# A minibinder against a GreA/GreB C-terminal domain protein

Target sequence: MSHSKQEKADRGAYHLQLLRLREEKLLFLNAHFPEYDNKRANADKMLDAYTDALDELLRSGEEPQNVVLIGSSVTVTYTEENMTDTFVIVFPDEADPEQNRISFLSPIAEKLLLRTWGDVIPVETPMDVFHVRIDRITVPVTA

Starting binder sequence: MSKELEEAIEKLVDVVIEIRKKMAEKEEAFKELFKGGYEKAREKIREILRDLSDDPKKVRRFVNRELLKGGDVIKEKAIEALKEFEEVKKKS

The target was a Paenibacillus protein containing a transcription elongation factor GreA/GreB C-terminal domain. Helix 4 of the 92-residue binder lay across a largely hydrophobic surface formed by target Y78, M83, I102, V123, M127 and F130, bordered by acidic E81, D85 and D128. Binder helix 1 and the following loop faced target H32 and the stretch from P92 to E98.

Nothing was measured in the laboratory: every structure and outcome here was computed. Each design was compared with its parent, the best design up to that point. Substituted positions always belong to the binder, and the residues they touch belong to the target.

## The loop near H32 and the body of helix 4

The first design changed E to D at position 25, where the loop glutamate had touched H32 and P92 and hydrogen-bonded to the backbone of D93. Predicted affinity was neither gained nor lost, and the parent stayed. The shorter aspartate reached only P92, which suggested that the other contacts contributed little.

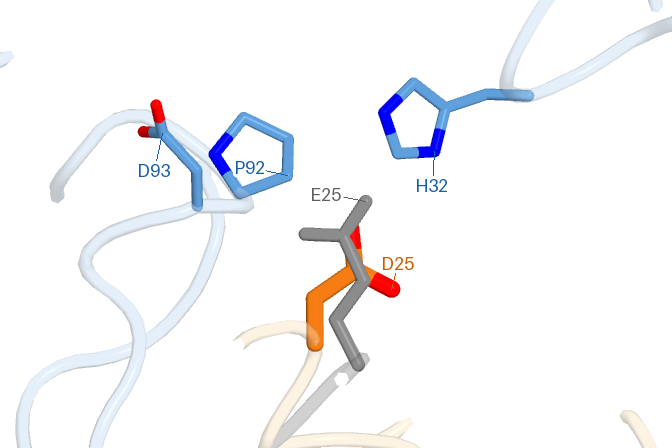
E to D at position 25 beside target H32, P92 and D93, with the old side chain gray, the new one orange and target residues blue. These views use one predicted model apiece and draw its polar contacts as dashes; a bond that most other predictions lack is treated as absent in the text.

L to W at position 68 was combined with K to W at position 69. The leucine had rested against V123, T125 and F130 and formed a backbone hydrogen bond with I108, while the lysine had paired with D85, hydrogen-bonded to N100 and touched I102. Predicted binding strength was far lower than the parent's. No reliable complex emerged, perhaps because adjacent tryptophans overcrowded the middle of the interface.

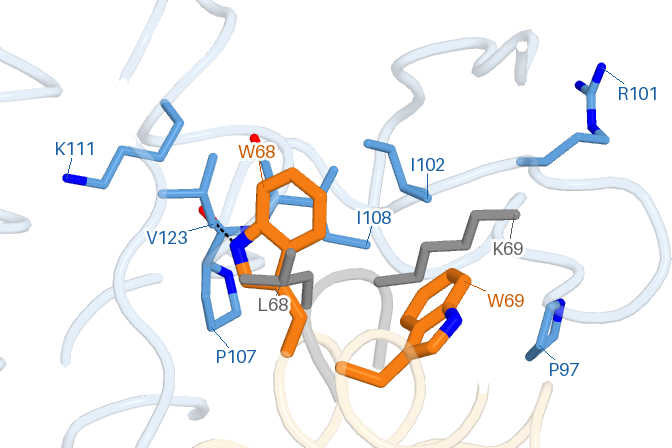
L to W at position 68 and K to W at position 69, with target I102, P107, I108 and V123.

N to H at position 64 replaced a residue that hydrogen-bonded to T125 and touched M127 and F130. The variant was expected to roughly equal the parent and was not kept. Histidine preserved those contacts, so the site apparently accepted a somewhat larger hydrogen-bonding group.

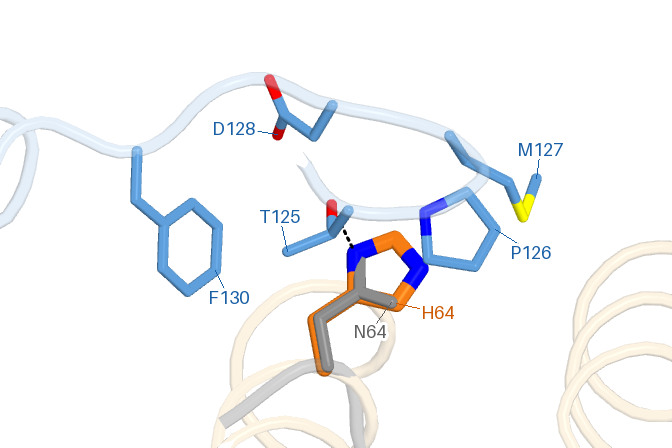
N to H at position 64, with target T125, M127 and F130.

## Helix 1 and the P92 to P97 stretch

R to Y at position 20 altered a helix 1 residue lying against P97. In the model, it left the binder much less sticky toward the target. Tyrosine still touched P97, but the binder shifted and its M23 lost both P97 and I102. A rigid ring may have fitted poorly where a flexible, positive chain had suited the acidic surroundings.

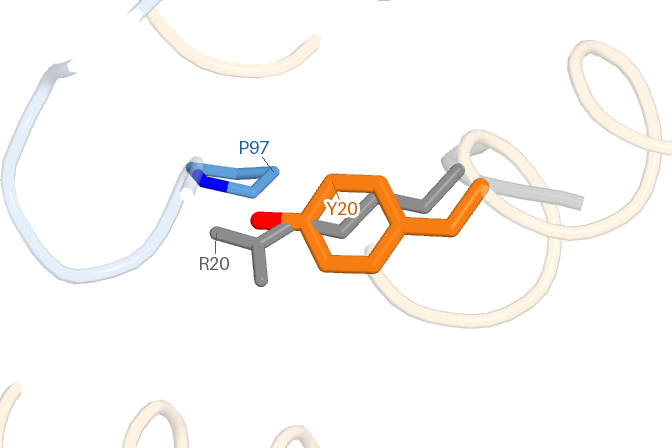
R to Y at position 20 beside target P97, with the old binder laid onto the new pose.

E to S at position 27 changed a loop residue with no consistent target contact. Affinity was predicted to rise, and this design became the parent. Serine touched D93 and hydrogen-bonded to the backbones of D93 and A95, while binder K26 gained H32 and P92 and binder F30 gained D96. Trading a negative charge for a small hydroxyl probably let the loop settle against this acidic stretch.

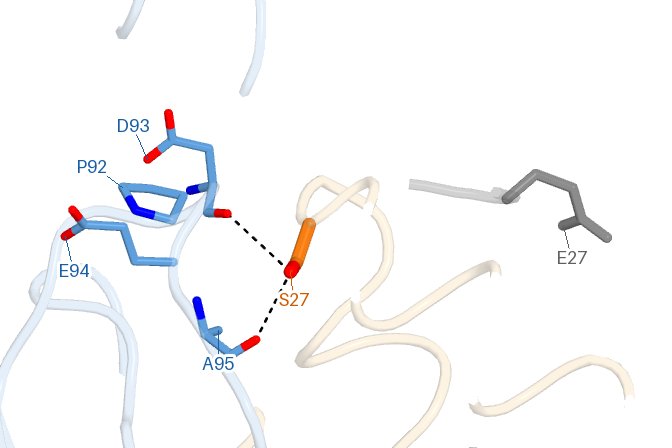
E to S at position 27, with target P92, D93, E94 and A95 and the old binder laid onto the new pose.

## Helix 4 and the loop beyond it

K to I at position 69 replaced the lysine that met D85, N100 and I102. Computed binding strength fell far below the parent's. Isoleucine touched F87 and I102 but could make no polar bonds, and binder R65 took over D85 and N100. Hydrophobic contact alone seemed a poor exchange for a polar group reaching D85 from this position.

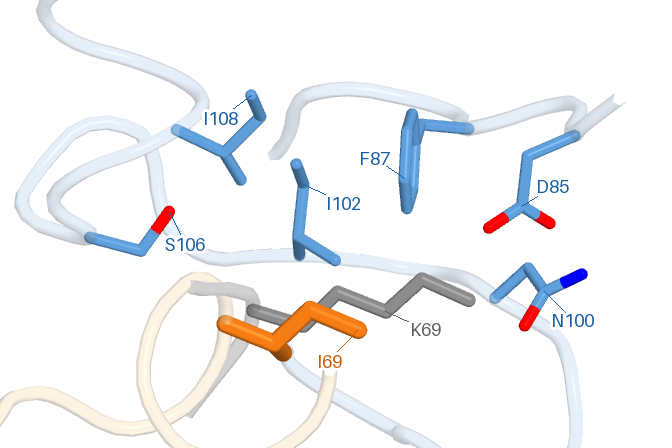
K to I at position 69, with target D85, F87, N100 and I102.

G to F at position 71 added a ring where the loop had only grazed P107. The variant was expected to fall short of the parent. Phenylalanine reached L105, but binder K26 lost P92. The turn may have needed glycine's backbone freedom or small size.

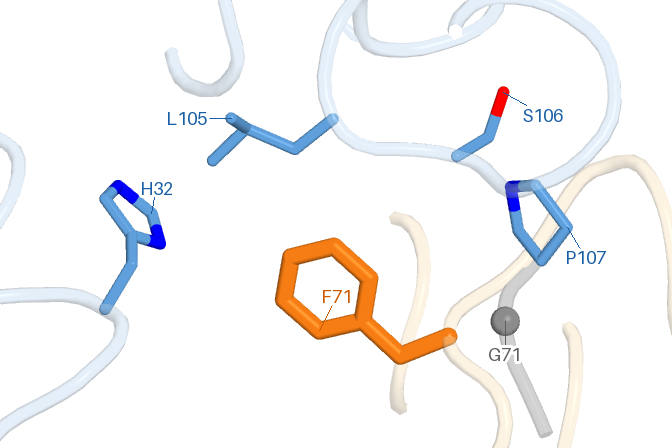
G to F at position 71, with target L105, S106 and P107.

R to T at position 20 came with R to L at position 65. The first arginine had touched P97, and the second had lain against Y78 and M83 while pairing with E81. The model made this binder far less sticky and could not place it reliably. Removing two positive charges facing an acidic target was a plausible cause, though their effects could not be separated.

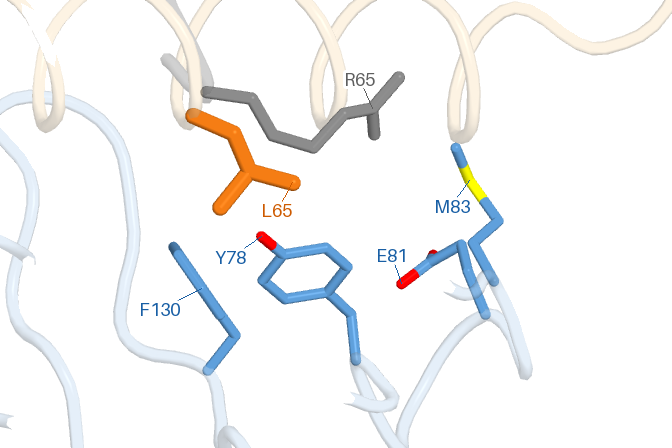
R to L at position 65, with target Y78, E81, M83 and F130.

F to W at position 30 was paired with G to Y at position 71. The phenylalanine had covered D96 and P97, and the glycine had just brushed P107. Predicted affinity was lost relative to the parent. Tyrosine reached H32, L105 and S106, but tryptophan held no lasting contact and binder S27 lost its bond to D93. Either ring could have unsettled the loop near D93.

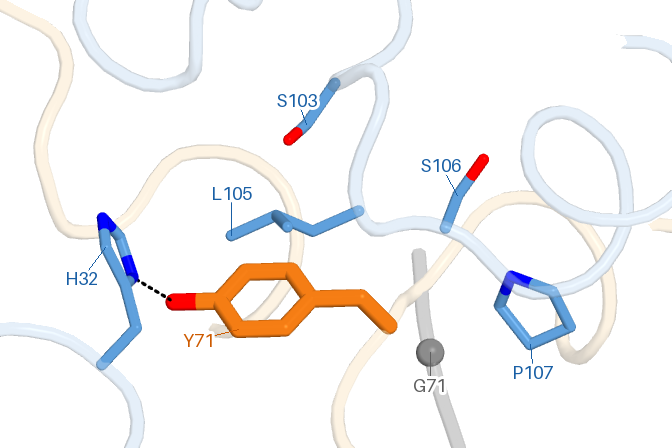
G to Y at position 71, with target H32, L105, S106 and P107.

## The P97 patch and the face around F130

A to M at position 24 accompanied N to D at position 64. The alanine had touched P97, and the asparagine had hydrogen-bonded to T125 beside F130. Modelled binding strength was lower than the parent's. Both new residues kept those contacts and aspartate added M127, but binder F30 lost D96 and P97. Methionine may have crowded it out, or the new negative charge may have been unwelcome near target D128.

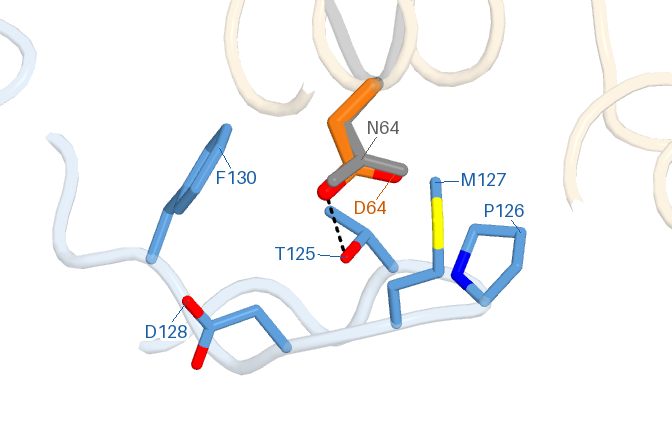
N to D at position 64, with target T125, M127, D128 and F130.

F to L at position 30 and G to K at position 70 replaced the ring over D96 and P97 and a helix 4 glycine without a stable contact. The variant was expected to fall far short of the parent. No dependable binding arrangement was found, leaving no contacts to explain the loss.

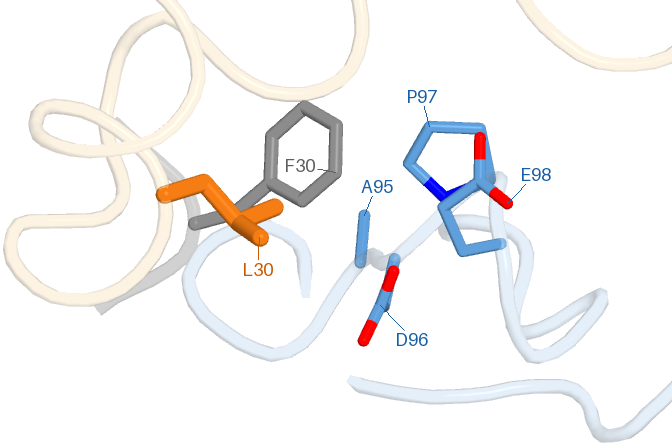
F to L at position 30, with target A95, D96, P97 and E98.

M to W at position 23 and A to L at position 24 enlarged two residues touching P97, of which the methionine also reached I102. Together they made the binder less sticky in the model. Tryptophan added a hydrogen bond to the R101 backbone and leucine added A95, yet binder F30 again lost D96 and P97. Extra bulk on helix 1 seemed to compete with helix 2 for this patch.

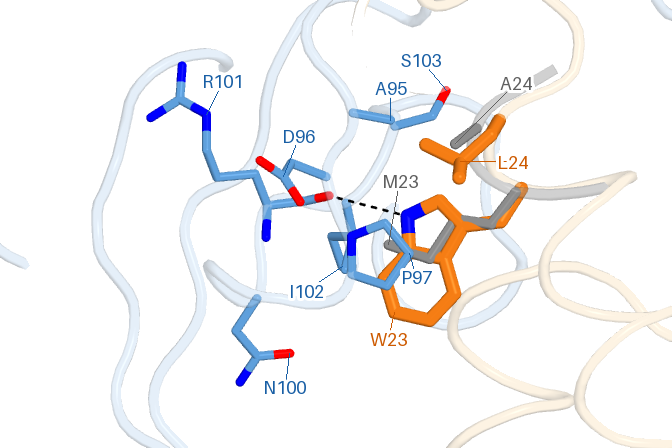
M to W at position 23 and A to L at position 24, with target A95, P97, R101 and I102.

F to L at position 30 returned alongside R to Y at position 65, replacing the ring on D96 and P97 and the arginine against Y78, M83 and E81. A large loss of affinity was predicted. Leucine retained only D96, while tyrosine touched Y78, M83 and F130 but could not keep the E81 salt bridge. Binder S27 also lost its bond to A95, so both halves of the interface may have suffered.

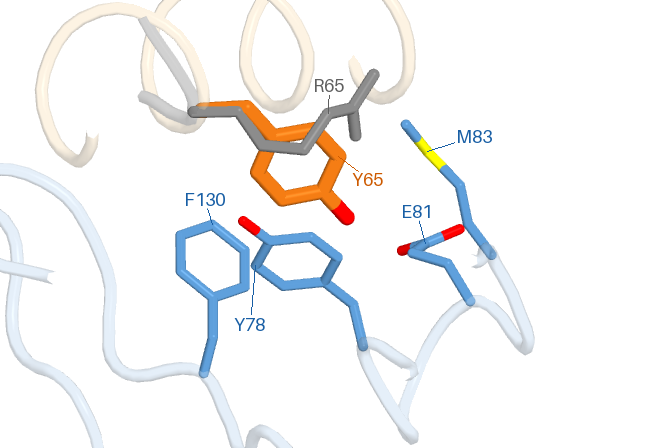
R to Y at position 65, with target Y78, E81, M83 and F130.

## The acidic rim at E81, D85 and E98

K to Y at position 69 again replaced the lysine contacting D85, N100 and I102. Predicted binding strength was about level with the parent, which was retained. Tyrosine hydrogen-bonded to Y78 and D85 and nestled against F87, I102 and I108. Unlike isoleucine, it offered D85 a polar partner, which probably helped compensate for the missing charge.

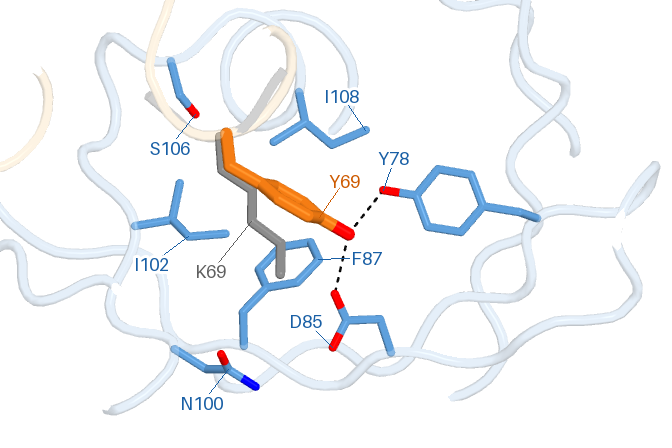
K to Y at position 69, with target Y78, D85, F87, I102 and I108.

F to Y at position 34 was combined with R to N at position 61. The phenylalanine had made no persistent contact, and the arginine had touched E81 and F130. The variant was expected to surpass the parent and took its place. Tyrosine hydrogen-bonded to E98, and asparagine hydrogen-bonded to E81 while keeping F130. Both apparently supplied well-placed donors to carboxylates, though neither was tested alone.

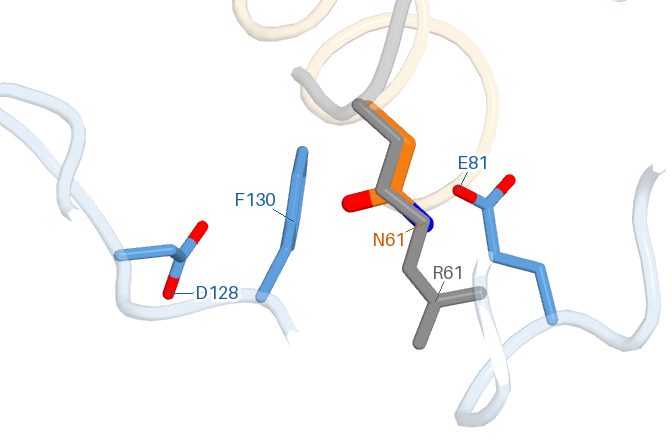
R to N at position 61, with target E81, D128 and F130.

A to L at position 24 and R to W at position 65 replaced the alanine on P97 and the arginine spanning Y78, M83 and E81. The modelled binder became less sticky. Leucine failed to hold P97, and binder M23 lost I102. Tryptophan touched the arginine's former partners without the salt bridge, so either lost charge pairing or poor fit at P97 could have been responsible.

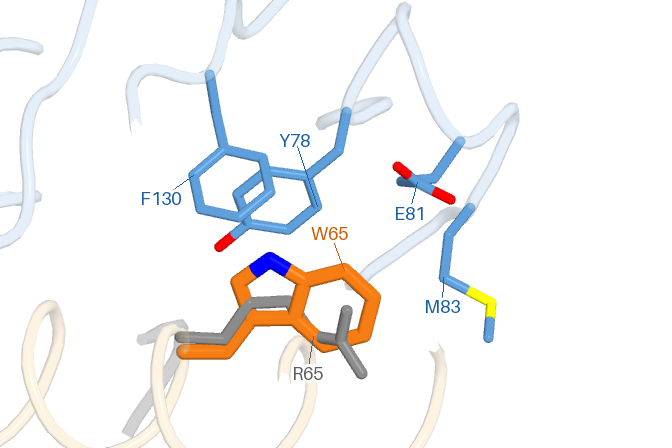
R to W at position 65, with target Y78, E81, M83 and F130.

## The F28 to H32 helix and the pocket beside D85

K to Q at position 26 came with F to Y at position 30. The lysine had touched H32 and P92, and the phenylalanine D96 and P97. Affinity was predicted to improve, making this the new parent. Glutamine hydrogen-bonded to the backbone of F28 and lay against F28, A31 and P92, while tyrosine kept the ring's contacts. Binder K22 and E25 gained hydrogen bonds to H32. A closer fit to this target helix was the likely benefit, although the two substitutions were not separated.

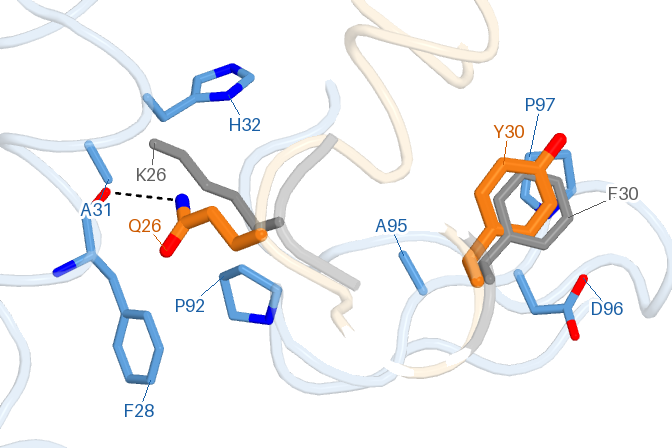
K to Q at position 26 and F to Y at position 30, with target F28, A31, P92, D96 and P97.

Q to W at position 26 was paired with K to Y at position 69, replacing the glutamine at F28, A31 and P92 and the lysine at D85, N100 and I102. Computed binding strength was far below the parent's. Tyrosine sat much as before, but tryptophan moved to H32 and L105, and binder R20 lost P97 and E98. Since the tyrosine alone had been neutral in an earlier parent, tryptophan was the likelier cause.

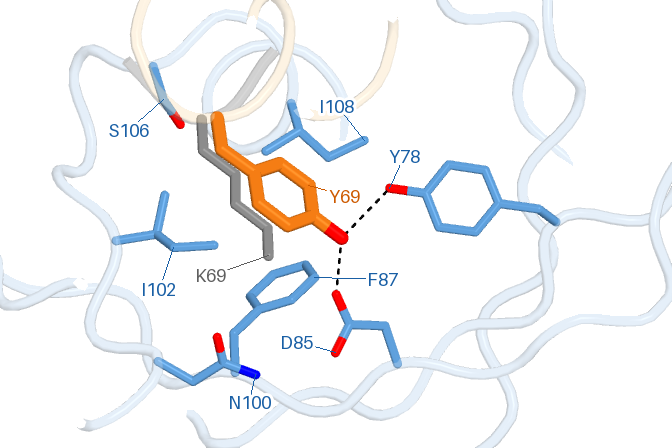
K to Y at position 69, with target Y78, D85, F87, I102 and I108.

A to N at position 41 accompanied K to W at position 69. The helix 3 alanine had only skimmed E98, while the lysine had bonded to D85 and N100. The variant was expected to fall well short of the parent, by a large margin. Asparagine stayed peripheral, and tryptophan touched F87, N100 and I102 without bonding to D85. The resemblance to the isoleucine design pointed toward position 69, without proving it.

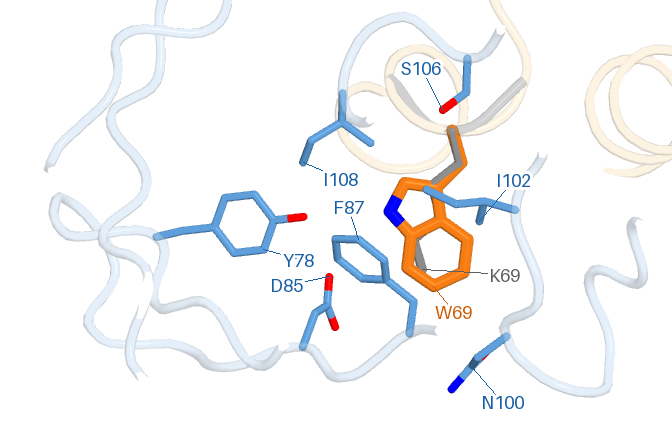
K to W at position 69, with target D85, F87, N100 and I102.

## The assembled interface

The best design carried K to Q at position 26, E to S at 27, F to Y at 30, F to Y at 34 and R to N at 61. It was predicted to bind far better than the starting design, with a confidently modelled interface.

Final binder sequence: MSKELEEAIEKLVDVVIEIRKKMAEQSEAYKELYKGGYEKAREKIREILRDLSDDPKKVRNFVNRELLKGGDVIKEKAIEALKEFEEVKKKS

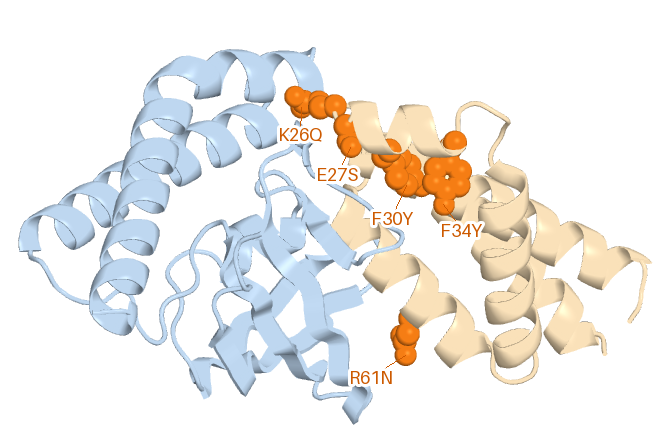
The final complex, with the target pale blue, the binder pale orange and side chains that differ from the start as orange spheres.

## What the target wants

The predictions favored keeping helix 4 as the anchor. Binder L68 lay against target V123, T125 and F130, and position 64 accepted N or H as a hydrogen-bond partner for T125. Position 69 needed a polar tip reaching target D85, supplied by K or about equally by Y. Binder R65 paired with target E81, and every design replacing it lost predicted affinity, although each carried a second substitution.

Across the interface, the predictions favored binder R20, M23, a small residue at 24 and an F or Y ring at 30 around target P97. The computed gains came with modest polar side chains: S27 against the target backbone at D93 and A95, Q26 at F28, Y34 at E98 and N61 at E81. Only the serine's benefit was isolated.

The predictions argued against added bulk at binder positions 23, 24, 26 and 68, though these were changed only in pairs, and against rings at 20 and 71 or a purely hydrophobic residue at 69. Larger side chains often found new contacts while existing ones slipped away, so the models favored small changes that satisfied the target's backbone and carboxylates without disturbing the fit.